Student: The target is a toxin from Pseudomonadota, or possibly one domain of it: MKRIRLTPRALQDLDDIADYSLVAWGERQTAQYLADFEKRFQWLAENALLGRSRDEVAPGYRSIRQGSHLIFYVTEGETVVVIGVPHMSRDIEAYFSE

The starting antibody Fv is: VH: QVQLVQSGAEVKKPGSSVKVSCKASGYTFTDYAMNWVRQAPGQGLEWMGRIDPKNGKTDYNGKFKGRVTITADKSTSTAYMELSSLRSEDTAVYYCAREEYPGIGIAYWGQGTLVTVSS VL: DIVMTQTPLSLPVTPGEPASISCRSSKSLVDEDAQTSLYWYLQKPGQSPQLLIYQVFLQFSGVPDRFSGSGSGTDFTLKISRVEAEDVGVYYCAQLLQDPVTFGGGTKVEIK

The two are predicted to dock like this:
Amino acid sequence: MKRIRLTPRALQDLDDIADYSLVAWGERQTAQYLADFEKRFQWLAENALLGRSRDEVAPGYRSIRQGSHLIFYVTEGETVVVIGVPHMSRDIEAYFSE
Amino acid sequence: QVQLVQSGAEVKKPGSSVKVSCKASGYTFTDYAMNWVRQAPGQGLEWMGRIDPKNGKTDYNGKFKGRVTITADKSTSTAYMELSSLRSEDTAVYYCAREEYPGIGIAYWGQGTLVTVSS
Amino acid sequence: DIVMTQTPLSLPVTPGEPASISCRSSKSLVDEDAQTSLYWYLQKPGQSPQLLIYQVFLQFSGVPDRFSGSGSGTDFTLKISRVEAEDVGVYYCAQLLQDPVTFGGGTKVEIK
Repeated sequence: MKRIRLTPRALQDLDDIADYSLVAWGERQTAQYLADFEKRFQWLAENALLGRSRDEVAPGYRSIRQGSHLIFYVTEGETVVVIGVPHMSRDIEAYFSE
Repeated sequence: QVQLVQSGAEVKKPGSSVKVSCKASGYTFTDYAMNWVRQAPGQGLEWMGRIDPKNGKTDYNGKFKGRVTITADKSTSTAYMELSSLRSEDTAVYYCAREEYPGIGIAYWGQGTLVTVSS
Repeated sequence: DIVMTQTPLSLPVTPGEPASISCRSSKSLVDEDAQTSLYWYLQKPGQSPQLLIYQVFLQFSGVPDRFSGSGSGTDFTLKISRVEAEDVGVYYCAQLLQDPVTFGGGTKVEIK
């Protein structure tokens, strides 16, 4: 079982998701949505190879959709590093170019 | 609170039509798709179709296409399912059921409407 | 159409004991973004269906932790770690990957 680590960018993305979702859906649905990310991160600890390959973004990058967002991650040794959590409608090249 | 309240039970003769209503409240009606699912006595669940109330787009189970018409009235927040050319095997409880946020699927169900088709 | 096959059809249980329900799909339920569209519903006697589990293992709001889902691709399992009397009813798996939405035939869980 691998460890899960979130980059500062991934943590900021989750904070932004929480803020946006509270306005759009209210407290109950936002709590469920955020809990789903946590469960998905724990799932990745044992299932990291099941995500979609994203070598076009960077070698070794993978993604998996959760709700309306994509979780981008890479495996570094015994750690799954969550790189970012952009909305699925977002231009992925732009997201990673900053 | 999300509520889906359906019209009352109906008894119909073969060859006739039935129109079941589903009044939605507690949310913005046009933001979520409405599904229709039926259950014959002692049987499982069978999806009939869905409507996007925002634009009226429908998707039907091909098993029922041609006999089922699903509509929505935005002004009354009410969805309708009409089944024509009724047969005895159409005897079932008919449910409306609302989809939820992306990925959660069909989460909120009406109380069901029994439609009995007998001669 | 995607065929959903549940086993067993009937599952008599003793309260406090675990229960396990199997669901198999005729094709993979994994989409192009690696999301798996497998859902579990419970229909208690005289009630409408209620959502328990979405996307294989995510618990819907208010669903007790004793309910858990697992599986991948075409083979899925719903487990109840300790069955309670309120858990009786018919359990259905469903796929929402493609239209038509299809359900398994159901598994009737009842107290023995």

How does it sit?

Tutor: Its structures and binding effects, however believable, are all computed rather than measured. Binder residues carry HC or LC, for heavy or light chain, and are numbered sequentially along each; unprefixed residues are the target's.

In CDR-L1, LC Asp31 and LC Asp33 form salt bridges with Arg65, the latter also with Arg52. CDR-L2 lies against the helical stretch from Gln32 to Trp43, while HC Tyr101 in CDR-H3 rests on Trp25 and Gln29. This is our first template, the best design so far, against which a variant is judged.

Student: LC Leu58 packs against Asp36 and Lys39, and LC Ser61 grazes Arg28 and Gln32. Would dropping LC p.Leu58Tyr with LC p.Ser61Leu from the panel mean missing a better binder?

Tutor: No, drop it; predicted binding declines sharply, and no reliable pose emerges. Tyrosine may crowd the helix, but either substitution could be responsible.

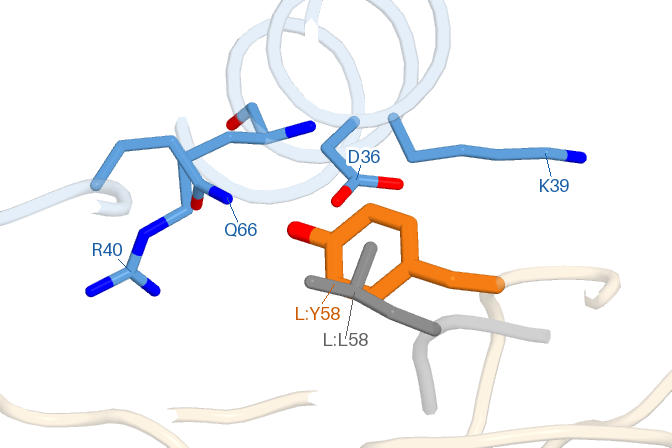
LC p.Leu58Tyr near Asp36, Lys39, Arg40 and Gln66, with the old side chain gray, the new one orange and target residues blue. Each close-up shows one of several predicted models, with close polar atoms joined by dashes; the description keeps to bonds found in a majority of the models.

Student: LC Phe60 in CDR-L2 only brushes Gln32. Suppose LC p.Phe60Leu were present. Would this be a poorer binder?

Tutor: No, a better one by prediction, and it becomes the template. Leucine still only brushes Gln32, but HC Glu100 gains a hydrogen bond to Gln32, and HC Tyr101 to Gln32 and Asp36. The benefit seems indirect, perhaps from the loops settling differently.

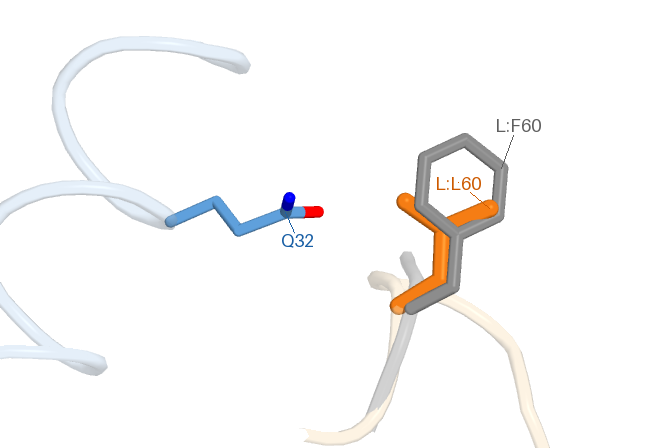
LC p.Phe60Leu beside Gln32.

Student: LC Ala34 sits against Gly51 and Ile64. LC Gln35 lies along Arg65, hydrogen-bonding to its backbone and to Arg40. Characterise the effect of LC p.Ala34Gly with LC p.Gln35Leu.

Tutor: Strongly unfavourable in the model, with no dependable pose. Glycine removes a packing methyl and leucine's side chain cannot hydrogen-bond, so both might contribute.

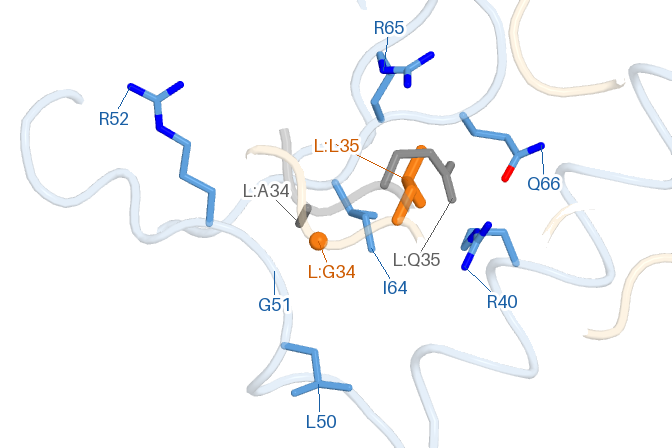
LC p.Ala34Gly and LC p.Gln35Leu among Arg40, Gly51, Ile64 and Arg65.

Student: LC Gln59 now just reaches Lys39, and LC Leu60 skims Gln32. Does LC p.Gln59Arg with LC p.Leu60Phe make a weaker binder?

Tutor: Yes, a far weaker one is predicted, with its placement uncertain. The starting design docks with LC Phe60, so suspicion falls on the arginine, which Lys39 may repel.

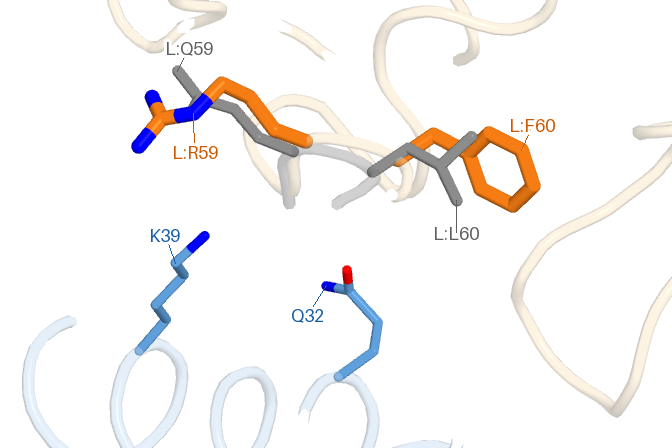
LC p.Gln59Arg and LC p.Leu60Phe near Gln32 and Lys39.

Student: Is LC p.Ala34Phe with LC p.Leu60Ser a gain or a loss? They replace the methyl against Gly51 and Ile64 and the light touch on Gln32.

Tutor: Seemingly a large loss in computed binding. The pose shifts, with LC Phe34 on Trp43 and Leu50 and LC Ser60 still skimming Gln32. HC contacts appear at Tyr20 and Trp25, but CDR-H3 loses hydrogen bonds to Gln32. The ring probably cannot fit alanine's niche, though serine's part is unresolved.

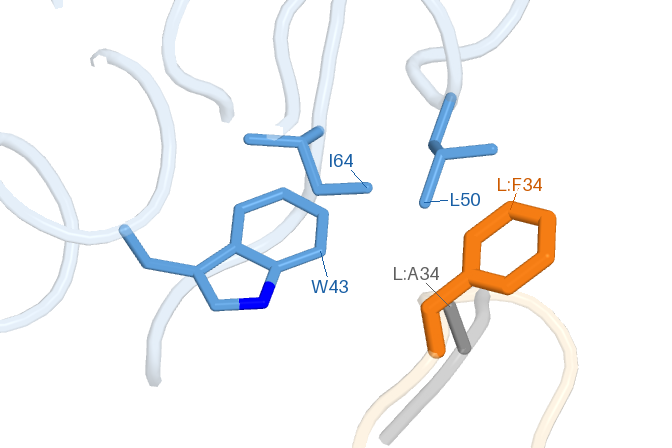
LC p.Ala34Phe near Trp43, Leu50 and Ile64, with the old binder laid onto the new pose.

Student: HC Tyr101 packs against Trp25, Gln29 and Tyr33, hydrogen-bonding to Gln32, Asp36 and the Tyr33 backbone. If I skip HC p.Tyr101Asn with LC p.Leu60Phe, at the site grazing Gln32, do I miss a better binder?

Tutor: No; expected binding falls steeply, and no convincing complex forms. This amounts to the starting design with HC Asn101, so losing the broad aromatic ring is the likely cause.

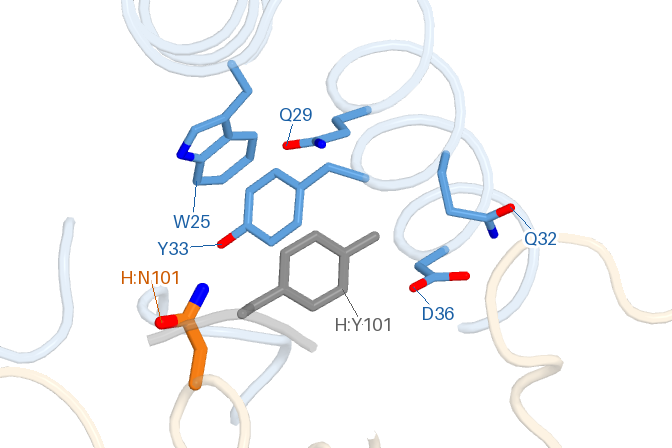
HC p.Tyr101Asn among Trp25, Gln29, Gln32, Tyr33 and Asp36.

Student: Framework residue LC Tyr54 hydrogen-bonds to Gln32 and Asp36 and leans on the latter; LC Ser61's backbone bonds to Gln32. Would LC p.Tyr54Asn with LC p.Ser61Leu give a poorer binder?

Tutor: Yes, a much poorer one in the prediction, without a trustworthy pose. Asparagine may be too short to reach Asp36, though leucine could share the blame.

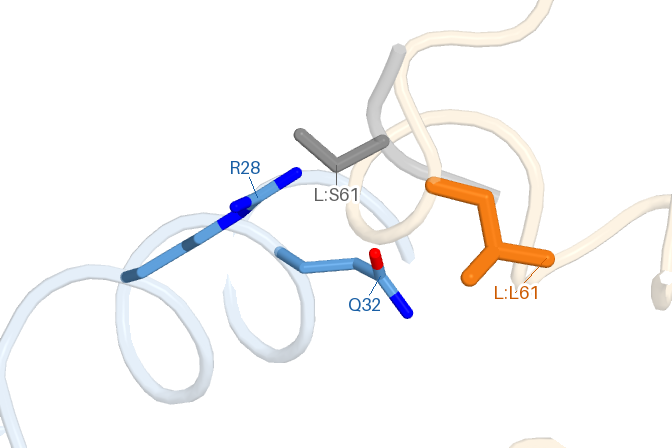
LC p.Ser61Leu near Arg28 and Gln32, with the variant laid onto the template's pose.

Student: How would you characterise LC p.Gln35Glu alone, at the amide that bonds to Arg40 and the Arg65 backbone?

Tutor: Very unfavourable: predicted binding suffers and the pose becomes unreliable. An acid looks attractive beside arginines, but glutamate lacks glutamine's side-chain hydrogen-bond donor. The backbone contact may need that donor, and the loop is already acidic.

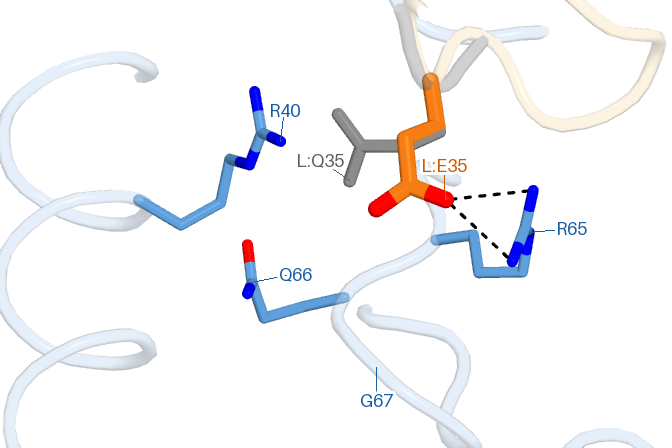
LC p.Gln35Glu beside Arg40, Arg65, Gln66 and Gly67.

Student: Take LC Tyr54 again, bonded to Gln32 and Asp36, and LC Ser61, whose backbone meets Gln32. Does LC p.Tyr54Arg with LC p.Ser61Tyr weaken binding?

Tutor: Not weaker; stronger, the model says, and this becomes the template. LC Arg54 packs against Gln32 and forms a salt bridge with Asp36. LC Tyr61 keeps the backbone bond and lies against Arg28. Together, charge pairing and ring packing apparently outweigh the costs: CDR-H3 loses its recently gained hydrogen bonds, and HC Glu100 sits near the like-charged Asp36.

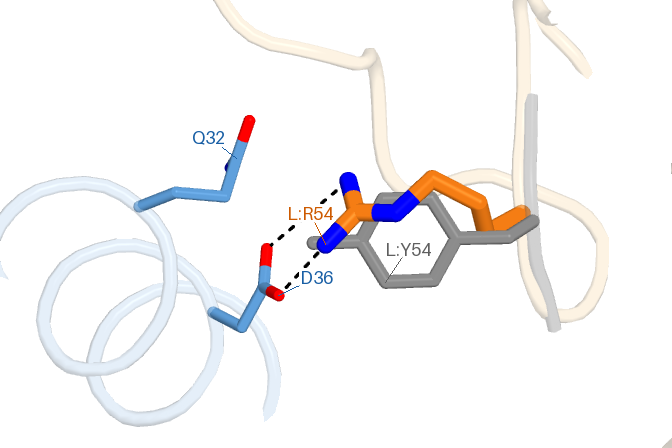
LC p.Tyr54Arg beside Gln32 and Asp36.

Student: LC Leu60 still makes only glancing contact with Gln32. Is LC p.Leu60Ala a gain or a loss?

Tutor: Seemingly neither; a wash in the prediction, so leucine stays. Alanine also grazes Gln32, HC Tyr108 gains a hydrogen bond to Arg28, and HC Glu100 no longer crowds Asp36. Leucine's extra bulk appears dispensable.

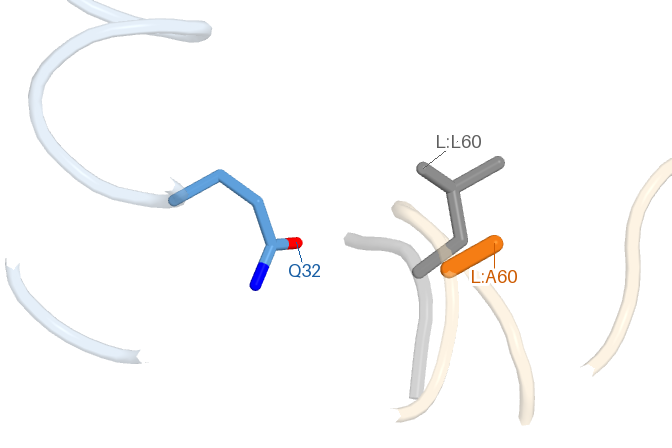
LC p.Leu60Ala beside Gln32.

Student: LC Phe57 nestles against Lys39, Arg40 and Trp43, and LC Tyr61 against Arg28. Would omitting LC p.Phe57Tyr with LC p.Tyr61Arg cost me a better binder?

Tutor: No, omit it; modelled binding declines greatly. LC Tyr57 keeps Lys39 and Trp43 but loses Arg40, while LC Arg61 retains the backbone bond and packs on Gln32 instead of Arg28. LC Ala34 also loses its packing, and LC Gln35 its bond to Arg40. The hydroxyl may disturb this cluster, or Arg28 may repel the arginine.

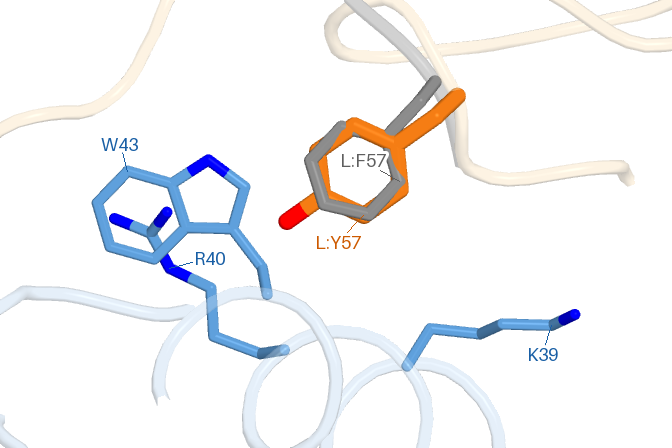
LC p.Phe57Tyr against Lys39, Arg40 and Trp43.

Student: HC Pro102 lightly touches Trp25 and Ser68, and LC Ala34 rests on Gly51 and Ile64. With HC p.Pro102Asp and LC p.Ala34Leu, is the binder poorer?

Tutor: Yes, far poorer by prediction, with no settled pose. Leucine may overfill alanine's niche, and removing proline may loosen CDR-H3.

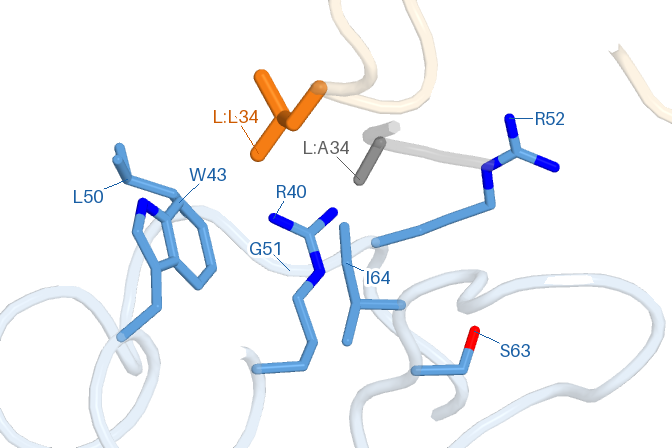
LC p.Ala34Leu among Trp43, Leu50, Gly51 and Ile64.

Student: What is the effect of LC p.Leu58Tyr with LC p.Tyr61Arg, replacing the packing on Asp36 and Lys39 and the ring on Arg28?

Tutor: Markedly unfavourable for computed binding, and no credible pose results. Each substitution has also appeared in another poor pairing, but neither alone, so crowding and charge repulsion both remain possible.

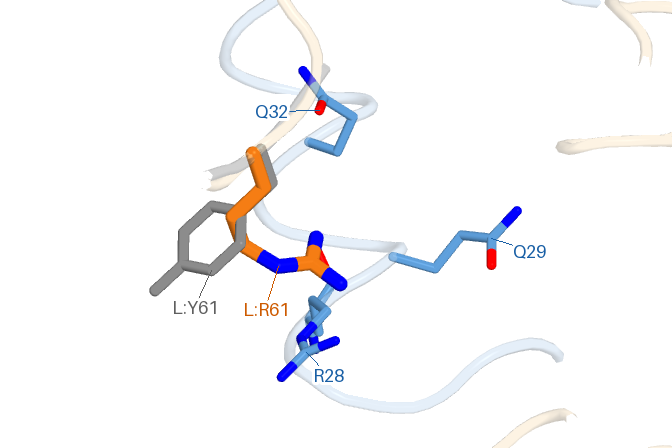
LC p.Tyr61Arg near Arg28, Gln29 and Gln32, with the variant laid onto the template's pose.

Student: HC Tyr101 covers Trp25, Gln29 and Tyr33, now bonding to the backbone of the latter two. Does HC p.Tyr101Val weaken binding when joined by LC p.Leu58Tyr, at the Asp36 and Lys39 contact?

Tutor: Yes, it is predicted to be much weaker and finds no clear docking position. Valine offers neither ring nor hydroxyl, and LC Tyr58 again accompanies a lost pose, though their effects cannot be separated.

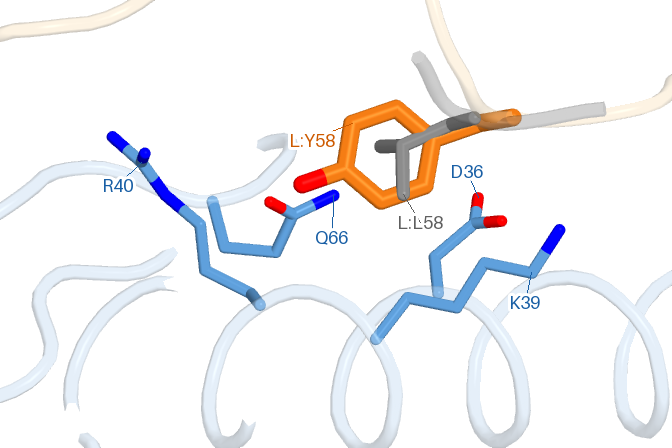
LC p.Leu58Tyr near Asp36, Lys39, Arg40 and Gln66.

Student: Is LC p.Phe57Trp alone a gain or a loss, at the ring against Lys39, Arg40 and Trp43?

Tutor: Seemingly a heavy loss in the model. Tryptophan keeps Lys39 and Trp43 but, like tyrosine, gives up Arg40. That suggests a site closely fitted to phenylalanine.

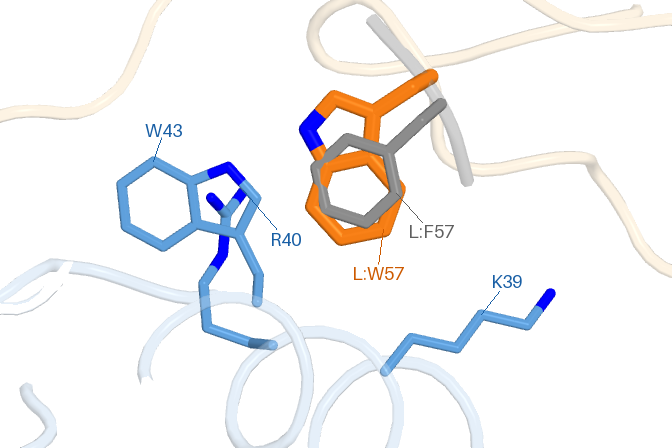
LC p.Phe57Trp against Lys39, Arg40 and Trp43.

Student: HC Glu100 lies near Asp36 and bonds through its backbone to Gln29; HC Tyr101 spans Trp25, Gln29 and Tyr33. Would dropping HC p.Glu100Leu with HC p.Tyr101Phe mean missing a better binder?

Tutor: No, drop it; predicted binding declines severely, leaving the pose undetermined. Removing a like charge sounds helpful, but tyrosine's hydroxyl goes too, and the glutamate may support the loop.

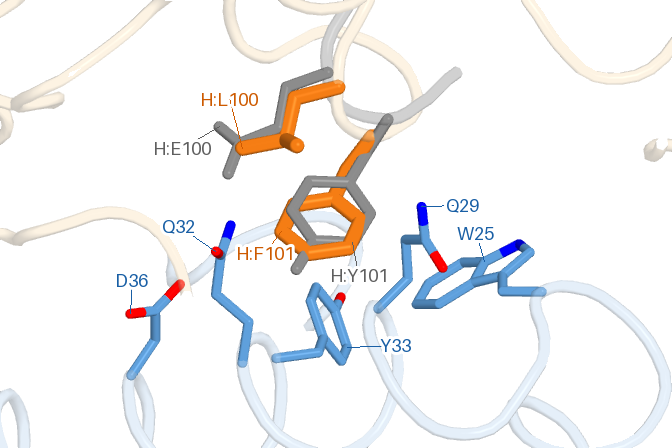
HC p.Glu100Leu and HC p.Tyr101Phe near Trp25, Gln29, Gln32, Tyr33 and Asp36.

Student: HC Arg98 in CDR-H3 grazes Gln29, and LC Gln55 in CDR-L2 hydrogen-bonds to Gln66. Suppose HC p.Arg98Val and LC p.Gln55Asn were present. A poorer binder?

Tutor: Yes, a poorer one is expected, though this is no collapse. Neither new residue keeps steady contact with the target, and HC Glu100 loses its backbone bond to Gln29. Asparagine probably falls short of Gln66, while valine may alter the loop's base.

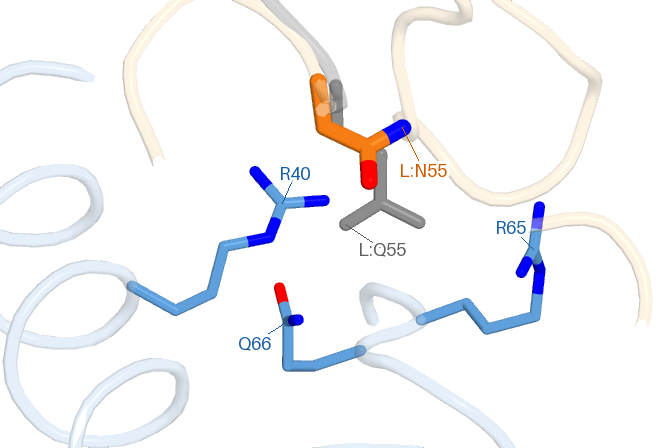
LC p.Gln55Asn near Arg40, Arg65 and Gln66.

Student: HC Pro102 skims Trp25 and Ser68, while LC Tyr61 rests on Arg28. Characterise HC p.Pro102Trp with LC p.Tyr61Ser.

Tutor: Highly unfavourable by prediction, with no well-defined pose. Tryptophan could crowd the interface or reshape CDR-H3, and serine gives up the ring against Arg28.

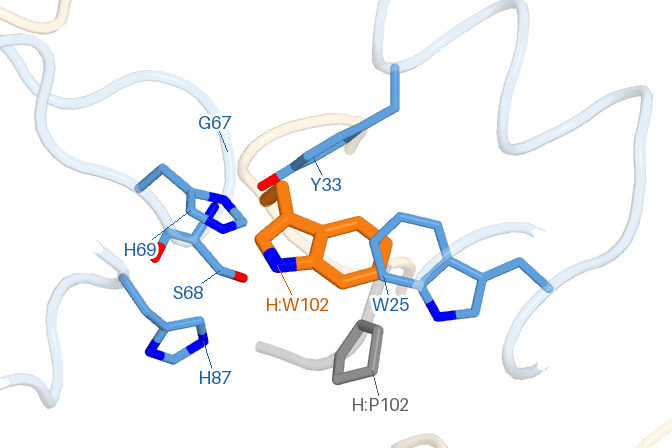
HC p.Pro102Trp near Trp25, Tyr33, Gly67 and Ser68, with the variant laid onto the template's pose.

Student: Which design comes out best?

Tutor: The one carrying LC p.Tyr54Arg, LC p.Phe60Leu and LC p.Ser61Tyr. It has a confidently modelled interface and is predicted to bind far better than the start: VH: QVQLVQSGAEVKKPGSSVKVSCKASGYTFTDYAMNWVRQAPGQGLEWMGRIDPKNGKTDYNGKFKGRVTITADKSTSTAYMELSSLRSEDTAVYYCAREEYPGIGIAYWGQGTLVTVSS VL: DIVMTQTPLSLPVTPGEPASISCRSSKSLVDEDAQTSLYWYLQKPGQSPQLLIRQVFLQLYGVPDRFSGSGSGTDFTLKISRVEAEDVGVYYCAQLLQDPVTFGGGTKVEIK

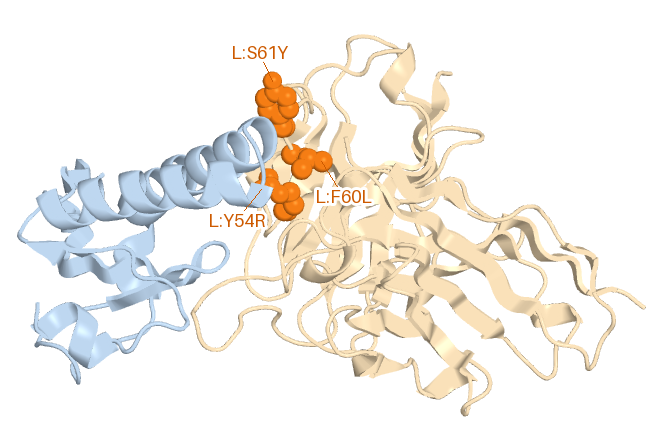
The final complex, target pale blue and binder pale orange, with side chains differing from the start as orange spheres.

Student: So what does this target want from a binder?

Tutor: The predictions favour retaining LC Asp31 and LC Asp33 opposite the Arg52 and Arg65 patch, small LC Ala34 against Gly51 and Ile64, and neutral, full-length amides at LC Gln35 and LC Gln55. Along the helix they favour LC Phe57, LC Leu58, and HC Tyr101 across Trp25, Gln29 and Tyr33. They also favour a positive LC Arg54 facing Asp36 together with an aromatic LC Tyr61 on Arg28. At LC position 60, leucine or alanine serves.

The clearest things to avoid are an acid at LC 35, a larger ring at LC 57 and a short replacement for HC Tyr101. On evidence from paired substitutions, the predictions also discourage bulk at LC 34 or LC 58, arginine at LC 59 or LC 61, and replacing HC Pro102.